# Fitting a minibinder to a DUF4065 domain-containing protein

This site on a DUF4065 domain-containing protein from Bacillaceae poses a mixed chemical problem. Leucines, an isoleucine and several tyrosines offer hydrophobic surface across helices and strands, but amides and carboxylates lie among them. A binder has to cover the nonpolar patches without leaving polar groups stripped of water and unpaired. All structures and binding effects described here are computed, not measured.

Target: MCYDVRTISRWFIENNTDAANASFNGHLKLQKLLYYAQAMNLAVTDKPLFEEKIEAWENGPVVKEMFIEYRHNNFSERVKSLPDDYELNNQTRKILQIVNHIYGTQTGTQLVELTHSEEPWLELKDLATNRQNPVISQEKIHEYYKPLKDLFNLYEDYDFTHEFAEKINGNIFVYNRLETYLDDNDIRNLWEIGEDVKGEKYFVYKDDQGEMVIY

Starting binder: MSLREEFEEIVDELEEKRGGESLTAEEFEENIDEIIERGSPFFRFIKNPTTAIKAAFRLFRLLKKERRQ

Computed backbone of the complex, before any changes:
């Protein structure tokens, strides 16, 4: 099933607080999430998630339609007023959840650097840095990102509906509430991480001995 | 051979070198660079250490779940 890119963008804005932040970095995050969602959908289904073209810009892949919507039409704010009446099929929702889980915890700048090291953008680097903004072909994305199917398969059975994100002393800690209980001592230990490091997003679980694992 | 099967073989080899005991999460993390380096073509494709570490931990957690049975 192919979607309007605005529908996919809305999902990320509703499900990723960084992408929802109406700023340069929020826009950067949204654009990279759209790119990896298209890449994973192509890898998994051999079909595009959306038909809108992705161009190679200086700061990585960009969907031009969403640049206009986000930067000039205040899309991230307008999403807050939209009726709750859109649907994603189960496979598409899973793809977006996995992309958000893996890539959505990285900064927009980290994702830009990642796309700069990958052939679909990298082969167009000279044109992108000269602001020619060439189209990154859907076939190239499909061919290069085939390994993302393995990443999808790793999370196919993961229950994202019980995943919780808690902000503690400047960092975000993501864990599954069905599997992981964090008592007051656990929360204090997470707080102590924020004395040394801020602005990070970590995954947390407890091992077989009940010890907290953060990665 | 699947990504999961290749990963399990690497973990099994490390466990044998350590006397056959299951790796703790701490021991897994201490060896994670080796595990990623030896991994399947998937890990060689993943250039971002953050993505590679998350995928490796996902595989480890799945393996531990299976072996708790």
């Amino acid at each position: 099933m192919c979607y309007d890119v605005r529908t996919i963008s809305r999902w990320f804005i509703e499900n990723n607080t960084d992408a929802a932040n109406a700023s340069f970095n929020g826009h950067l995050k949204l654009q990279k999430l759209l790119y990896y969602a298209q890449a994973m959908n192509l890898a998994v289904t051999d079909k595009p998630l959306f038909e809108e073209k992705i161009e190679a810009w200086e700061n990585g892949p960009v969907v031009k339609e969403m640049f206009i919507e986000y930067r000039h039409n205040n899309f991230s704010e307008r999403v807050k007023s939209l009726p709750d009446d859109y649907e994603l099929n189960n496979q598409t929702r899973k793809i977006l959840q996995i992309v958000n889980h893996i890539y959505g915890t990285q900064t927009g700048t980290q994702l830009v650097e990642l796309t700069h090291s990958e052939e679909p953008w990298l082969e167009l680097k000279d044109l992108a840095t000269n602001r020619q903004n060439p189209v990154i072909s859907q076939e190239k994305i499909h061919e290069y990102y085939k390994p993302l199917k393995d990443l999808f398969n790793l999370y196919e059975d993961y229950d994202f509906t019980h995943e919780f994100a808690e902000k503690i002393n400047g960092n975000i800690f993501v864990y599954n509430r069905l599997e992981t209980y964090l008592d007051d001592n656990d929360i204090r230990n997470l707080w102590e991480i924020g004395e040394d490091v801020k602005g990070e997003k970590y995954f947390v679980y407890k091992d077989d001995q009940g010890e907290m694992v953060i990665y | 051979m699947s990504l999961r099967e290749e990963f399990e073989e690497i973990v099994d080899e490390l466990e044998e070198k350590r006397g056959g005991e299951s790796l703790t999460a701490e021991e897994f993390e201490e060896n994670i660079d080796e595990i990623i380096e030896r991994g399947s073509p998937f890990f060689r494709f993943i250039k971002n250490p953050t993505t590679a570490i998350k995928a490796a931990f996902r595989l480890f957690r799945l393996l531990k779940k299976e072996r708790r049975q």

The binder has 69 residues, and every residue mentioned with a number above 100 belongs to the target. Each design is made from the best so far, the current lead, and compared with it.

## The binder's loop and third helix

The design combining K47→M, in the loop before helix 3, with F57→S, on that helix, is predicted to bind much more weakly. F57 lies against Y205, V213 and Y215 on the target's strands, whereas the small, polar serine reaches only Y215. Methionine trades the lysine's hydrogen bond to the S117 backbone for contact with L151. Uncovering the strands is a plausible cost, though either mutation could be responsible.

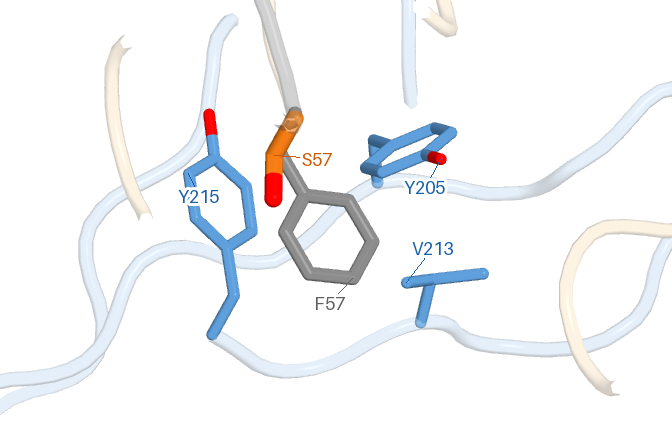
F57→S beside Y205, V213 and Y215, with the old side chain in gray, the new one in orange and target residues in blue. The close-ups each come from a single predicted structure, whose polar contacts are dashed; some don't hold up in repeat predictions, and the text doesn't count them.

With A25→G in helix 2 and R58→I and L59→F in helix 3, predicted binding is weaker. Isoleucine keeps contact with Y155 and Y158 and adds H101, but cannot supply the arginine's hydrogen bond to the L154 backbone. F59 meets L154 just as leucine does, and G25 exchanges contact with V213 for a backbone hydrogen bond to D207. K54 also loses its bonds to I102 and T105, so the cost may be spread out.

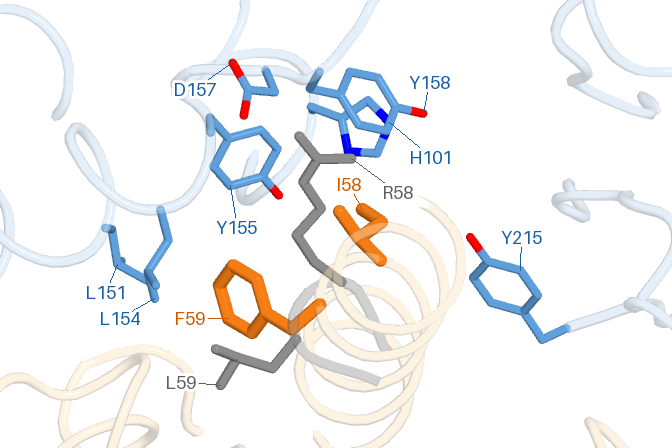
R58→I and L59→F near H101, L154, Y155 and Y158.

Placing two lysines in helix 3, T51→K and A55→K, gives a design predicted to bind much more weakly. In the current lead, T51 rests on I102 and hydrogen-bonds to Q106, while A55 just grazes L151 and L154. The variant has no reliable modelled arrangement, but long, charged side chains probably fit poorly among these nonpolar neighbours.

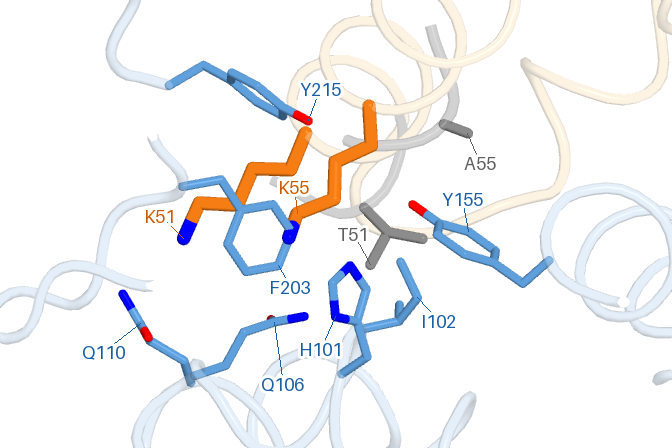
T51→K and A55→K laid onto the earlier design's pose, near I102, Q106 and Y155.

The pair K47→L and T51→F is predicted to bind more weakly. Leucine gives up the bond to S117 and finds no lasting partner. Phenylalanine lies against Q106 and L114, but the threonine's hydrogen bond and its contact with I102 are gone. The ring may be too bulky for the space next to I102.

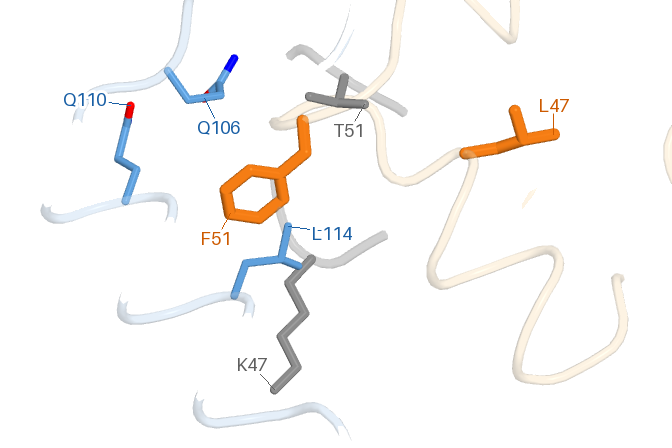
T51→F and K47→L near Q106, Q110 and L114, with the old binder laid onto the new pose.

## Helix 3 and the target's tyrosines

F57→H together with R61→K leaves predicted binding about the same. Histidine touches only Y215 of the phenylalanine's partners. Lysine drops the arginine's hydrogen bond to Y215 but keeps both the salt bridge to E179 and the contact with Y205, while R58 gains a salt bridge to D157. Broad coverage of the strands by residue 57 therefore seems dispensable in this setting.

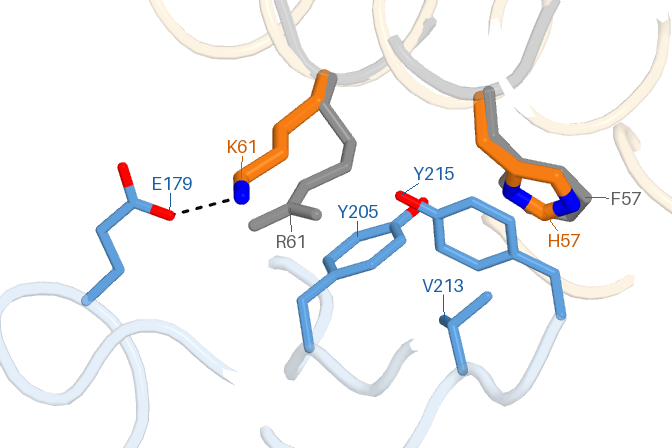
R61→K and F57→H beside E179, Y205, V213 and Y215.

A design carrying R58→Q and R68→H is likewise predicted to bind about as tightly as the current lead. Glutamine stays against L154 and Y155, without the backbone hydrogen bond or the reach to Y158. Near the binder's C-terminus, histidine replaces the salt bridge to D208 with a hydrogen bond and direct packing. Polar substitutes appear adequate at these positions.

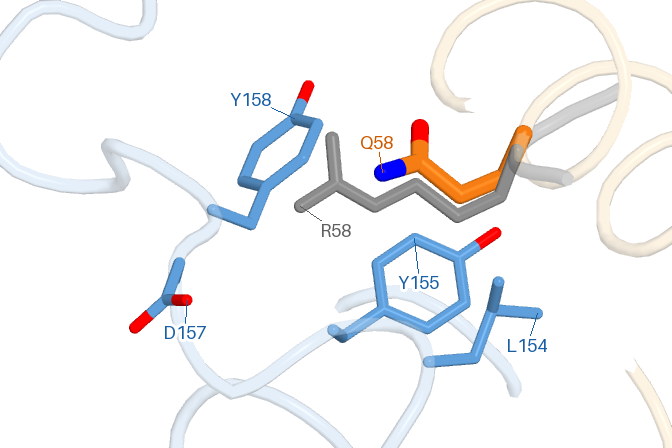
R58→Q among L154, Y155, D157 and Y158.

With K47→G and F57→V, the binder is predicted to bind more tightly, and this design becomes the current lead. Valine lets go of V213 but still offers a compact nonpolar surface to Y205 and Y215. Glycine loses the bond to S117 and only brushes Q106 and L114. Nearby, N48 loses its hydrogen bond to Q106, but F45 gains a backbone hydrogen bond to Y103 and contact with L148, and L3 in helix 1 gains a backbone bond to D150. Glycine's conformational freedom may let the loop settle, although its effect cannot be separated from the valine's.

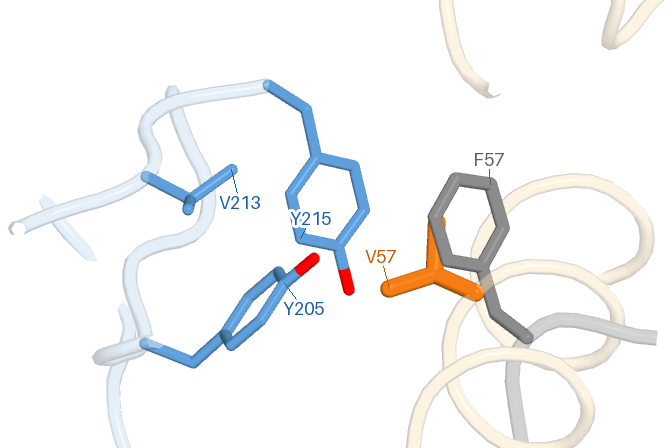
F57→V beside Y205, V213 and Y215.

Adding T51→I and R58→K to this lead is predicted to make it bind more weakly. Isoleucine extends the contact from I102 to Y103. Lysine remains on L154 and Y155, but loses Y158, the bond to the L154 backbone and the salt bridge that R58 makes with E179 in this lead. The backbone bonds of L3 and F45 also disappear, suggesting a disturbance beyond the mutated sites.

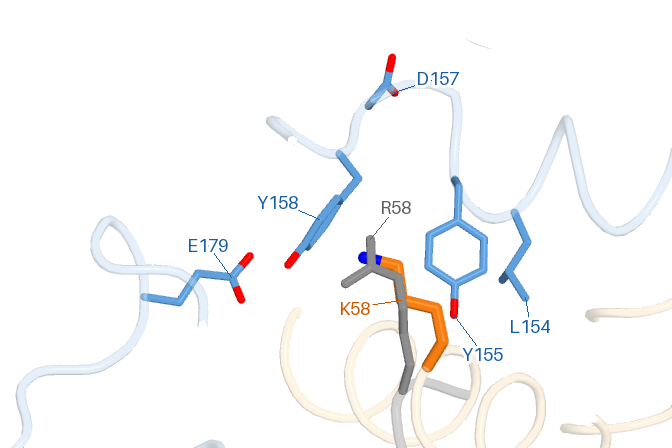
R58→K near L154, Y155, Y158 and E179.

Predicted binding is essentially unchanged by A25→P with K54→N. Proline touches V213 as alanine does. Asparagine keeps the lysine's contact with F203, and its short amide side chain adds a hydrogen bond to Y215. The extra bond brings no net gain here, so neither mutation is kept.

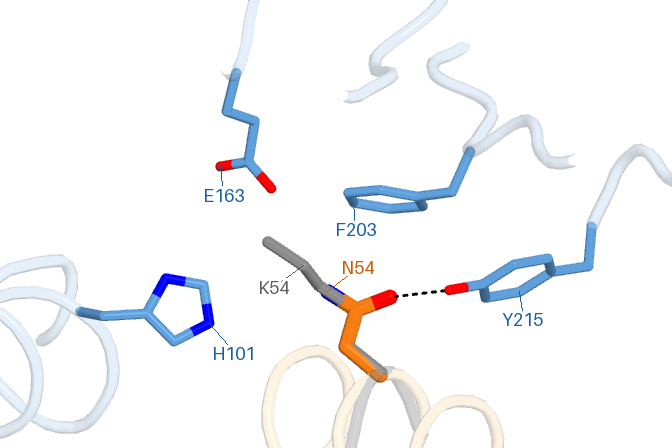
K54→N near H101, E163, F203 and Y215.

## The loop and its neighbours around I102 and Q106

The combination of N48→D, T51→I and R58→K is predicted to bind about as well as the current lead. Loop residue 48 still lies against Q106, and residue 51 against I102. K58 lacks the arginine's polar bonds but touches L154, Y155 and Y158, while K54 gains a salt bridge to E163. Only D48 distinguishes this design from the earlier one with T51→I and R58→K, so the aspartate appears to offset that pair's cost, though its own contact does not show how.

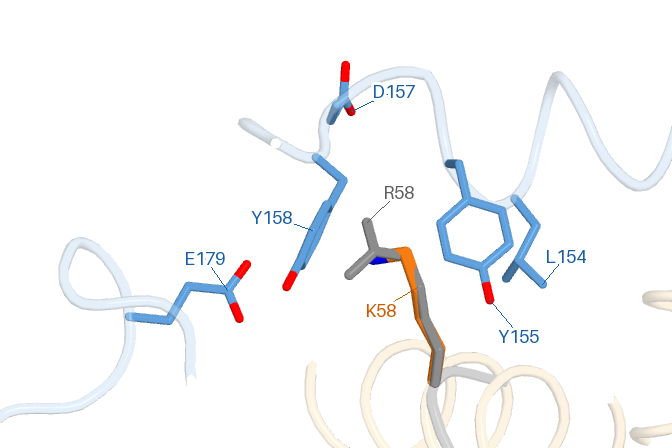
R58→K beside L154, Y155, D157, Y158 and E179.

T51→L with F60→Y also makes no clear difference to predicted binding. Leucine spreads over I102, Y103 and Q106, whereas residue 60 on helix 3 hardly reaches Y205 with either ring. The binder shifts, gaining a hydrogen bond from K54 to the Y215 backbone and losing the backbone bonds of L3 and F45. These gains and losses may simply cancel.

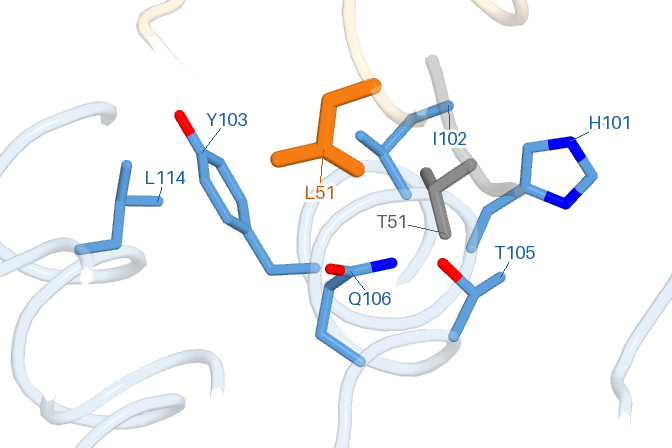
T51→L among I102, Y103 and Q106.

When I46→V in the loop accompanies R61→Y, the design is predicted to bind far more weakly. Valine preserves the contacts with I102 and L151 and the backbone bond to Q106. Tyrosine still meets Y205, but being neutral it cannot form a salt bridge with E179. Since lysine keeps that bridge and is tolerated, the missing charge is the likelier cause, though the smaller valine may also fill its space less well.

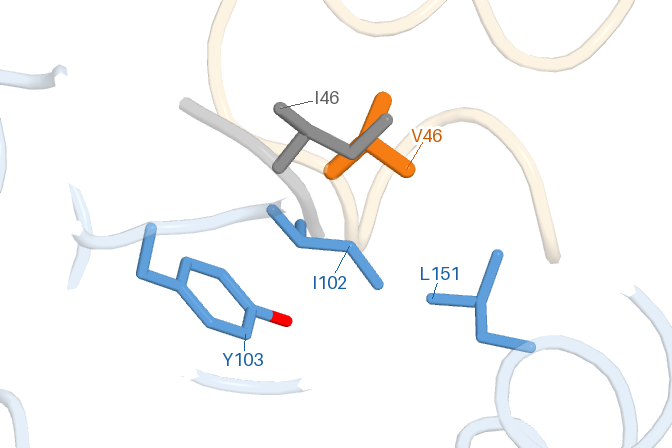
I46→V beside I102, Y103 and L151.

Weaker binding is predicted for the design with F45→I, T50→W and V57→I. Isoleucine at 45 retains Y145, L148 and the backbone bond to Y103, but no longer covers Y144 and P147 as the flat ring does. Tryptophan loses the threonine's contact with F203 and finds no stable replacement, while I57 has the same partners as valine. The changes at 45 and 50 are thus the more likely liabilities.

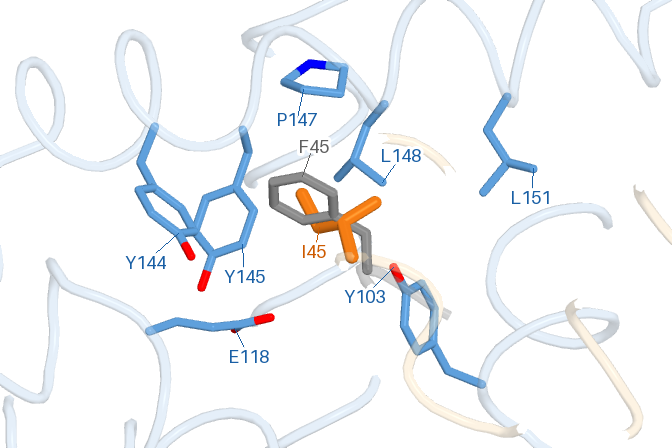
F45→I among Y103, Y144, Y145, P147 and L148.

G47→T with V57→K yields a design predicted to bind much more weakly. Threonine only skims L114, and lysine keeps Y215 but loses Y205. The binder shifts, and the backbone bonds of L3 and F45 are lost, along with the contact between F45 and L148. A β-branched residue may restrict the loop, and a charge may be unwelcome on the aromatic patch.

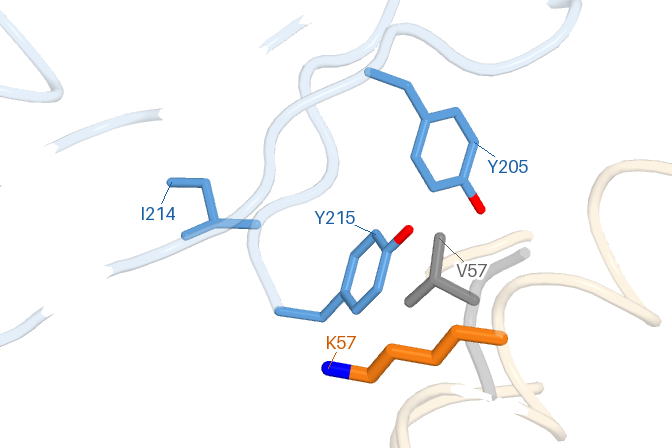
V57→K near Y205, I214 and Y215.

## Helix 3 between Y215 and Q106

The design with V11→I and K54→N is predicted to bind more tightly and takes over as the current lead. N54 lies against F203 and Y215 and hydrogen-bonds to the latter. Residue 11, in helix 1, has no persistent target contact before or after. Because K54→N gives no gain alongside A25→P, either I11 helps indirectly, perhaps through the binder's own packing, or the proline masks a benefit of asparagine.

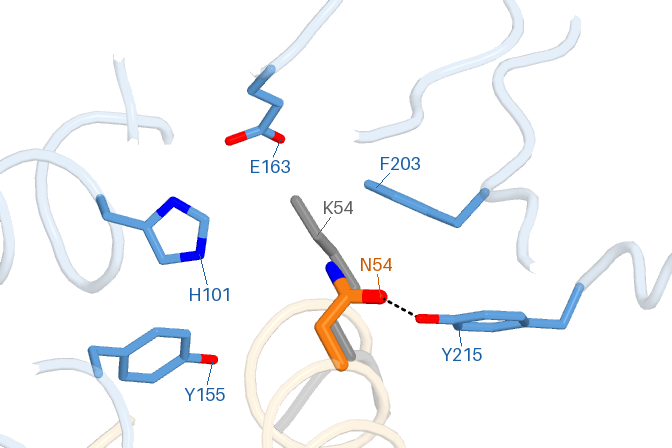
K54→N beside H101, Y155, F203 and Y215.

Introducing I53→V and L62→K into helix 3 weakens predicted binding. Valine maintains the contact with Y215. K62 replaces a glancing contact with L154 by a salt bridge to D157, which R58 now also engages, while F42 in the loop loses P147. The contacts do not readily explain the decline, although exposed salt bridges often gain little over hydration.

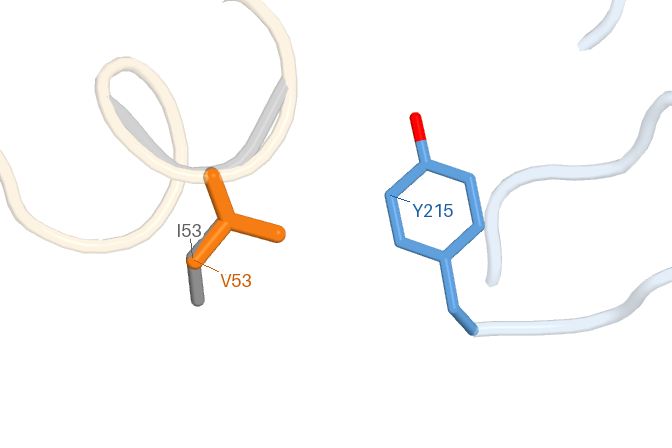
I53→V beside Y215.

With N48→D, T51→I and I53→V, the binder is predicted to bind more tightly, making this design the current lead. D48 stays against Q106 and adds a hydrogen bond to Q110, whose amide is a suitable donor for a carboxylate. I51 covers both I102 and Q106, and V53 still touches Y215. The gain belongs to the set, but it agrees with the earlier evidence for D48 and suggests that L62→K was the costly partner of I53→V.

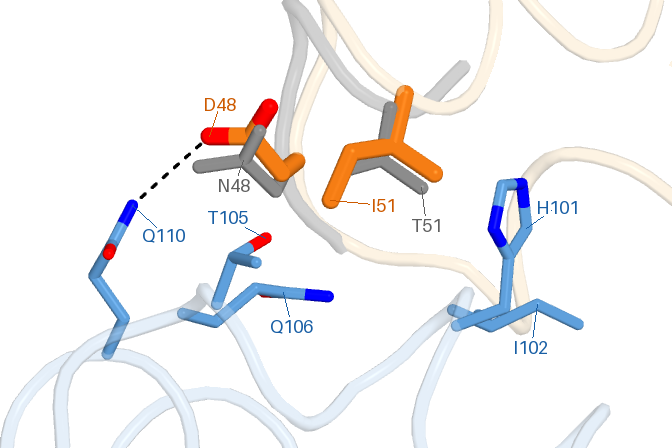
T51→I and N48→D near I102, Q106 and Q110.

## The interface as a whole

This lead is the best design overall, and is predicted to bind far more tightly than the starting binder, with a confidently modelled interface. It carries V11→I, K47→G, N48→D, T51→I, I53→V, K54→N and F57→V.

Final binder: MSLREEFEEIIDELEEKRGGESLTAEEFEENIDEIIERGSPFFRFIGDPTIAVNAAVRLFRLLKKERRQ

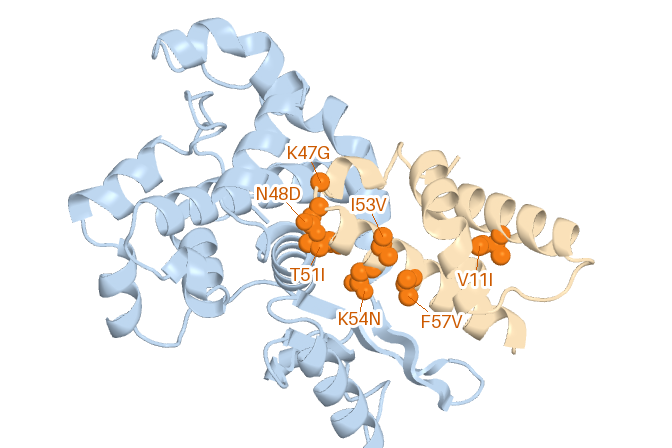
The final complex, with the target in pale blue, the binder in pale orange and side chains that differ from the start as orange spheres.

The predictions favor an interface carried by the binder's loop and third helix. In the loop, they favor an aromatic ring at 45 over Y144, Y145, P147 and L148, isoleucine at 46 against I102 and L151, glycine at 47, and aspartate at 48 facing Q110. On helix 3, they favor a medium aliphatic residue at 51 beside I102, compact nonpolar residues at 53 and 57 against Y215, and asparagine at 54 to hydrogen-bond with that tyrosine. Arginine suits 58, where it lies along L154, Y155 and Y158 and bonds to the target backbone, although glutamine is tolerated. Position 61 appears to need a positive charge for E179.

Because the mutations come in groups, these preferences are inferences, as are the cautions. The predictions argue against lysine at 51, 55, 57 or 62, serine at 57, large rings at 50 or 51, replacing the glycine at 47, and removing the ring at 45 or the charge at 61.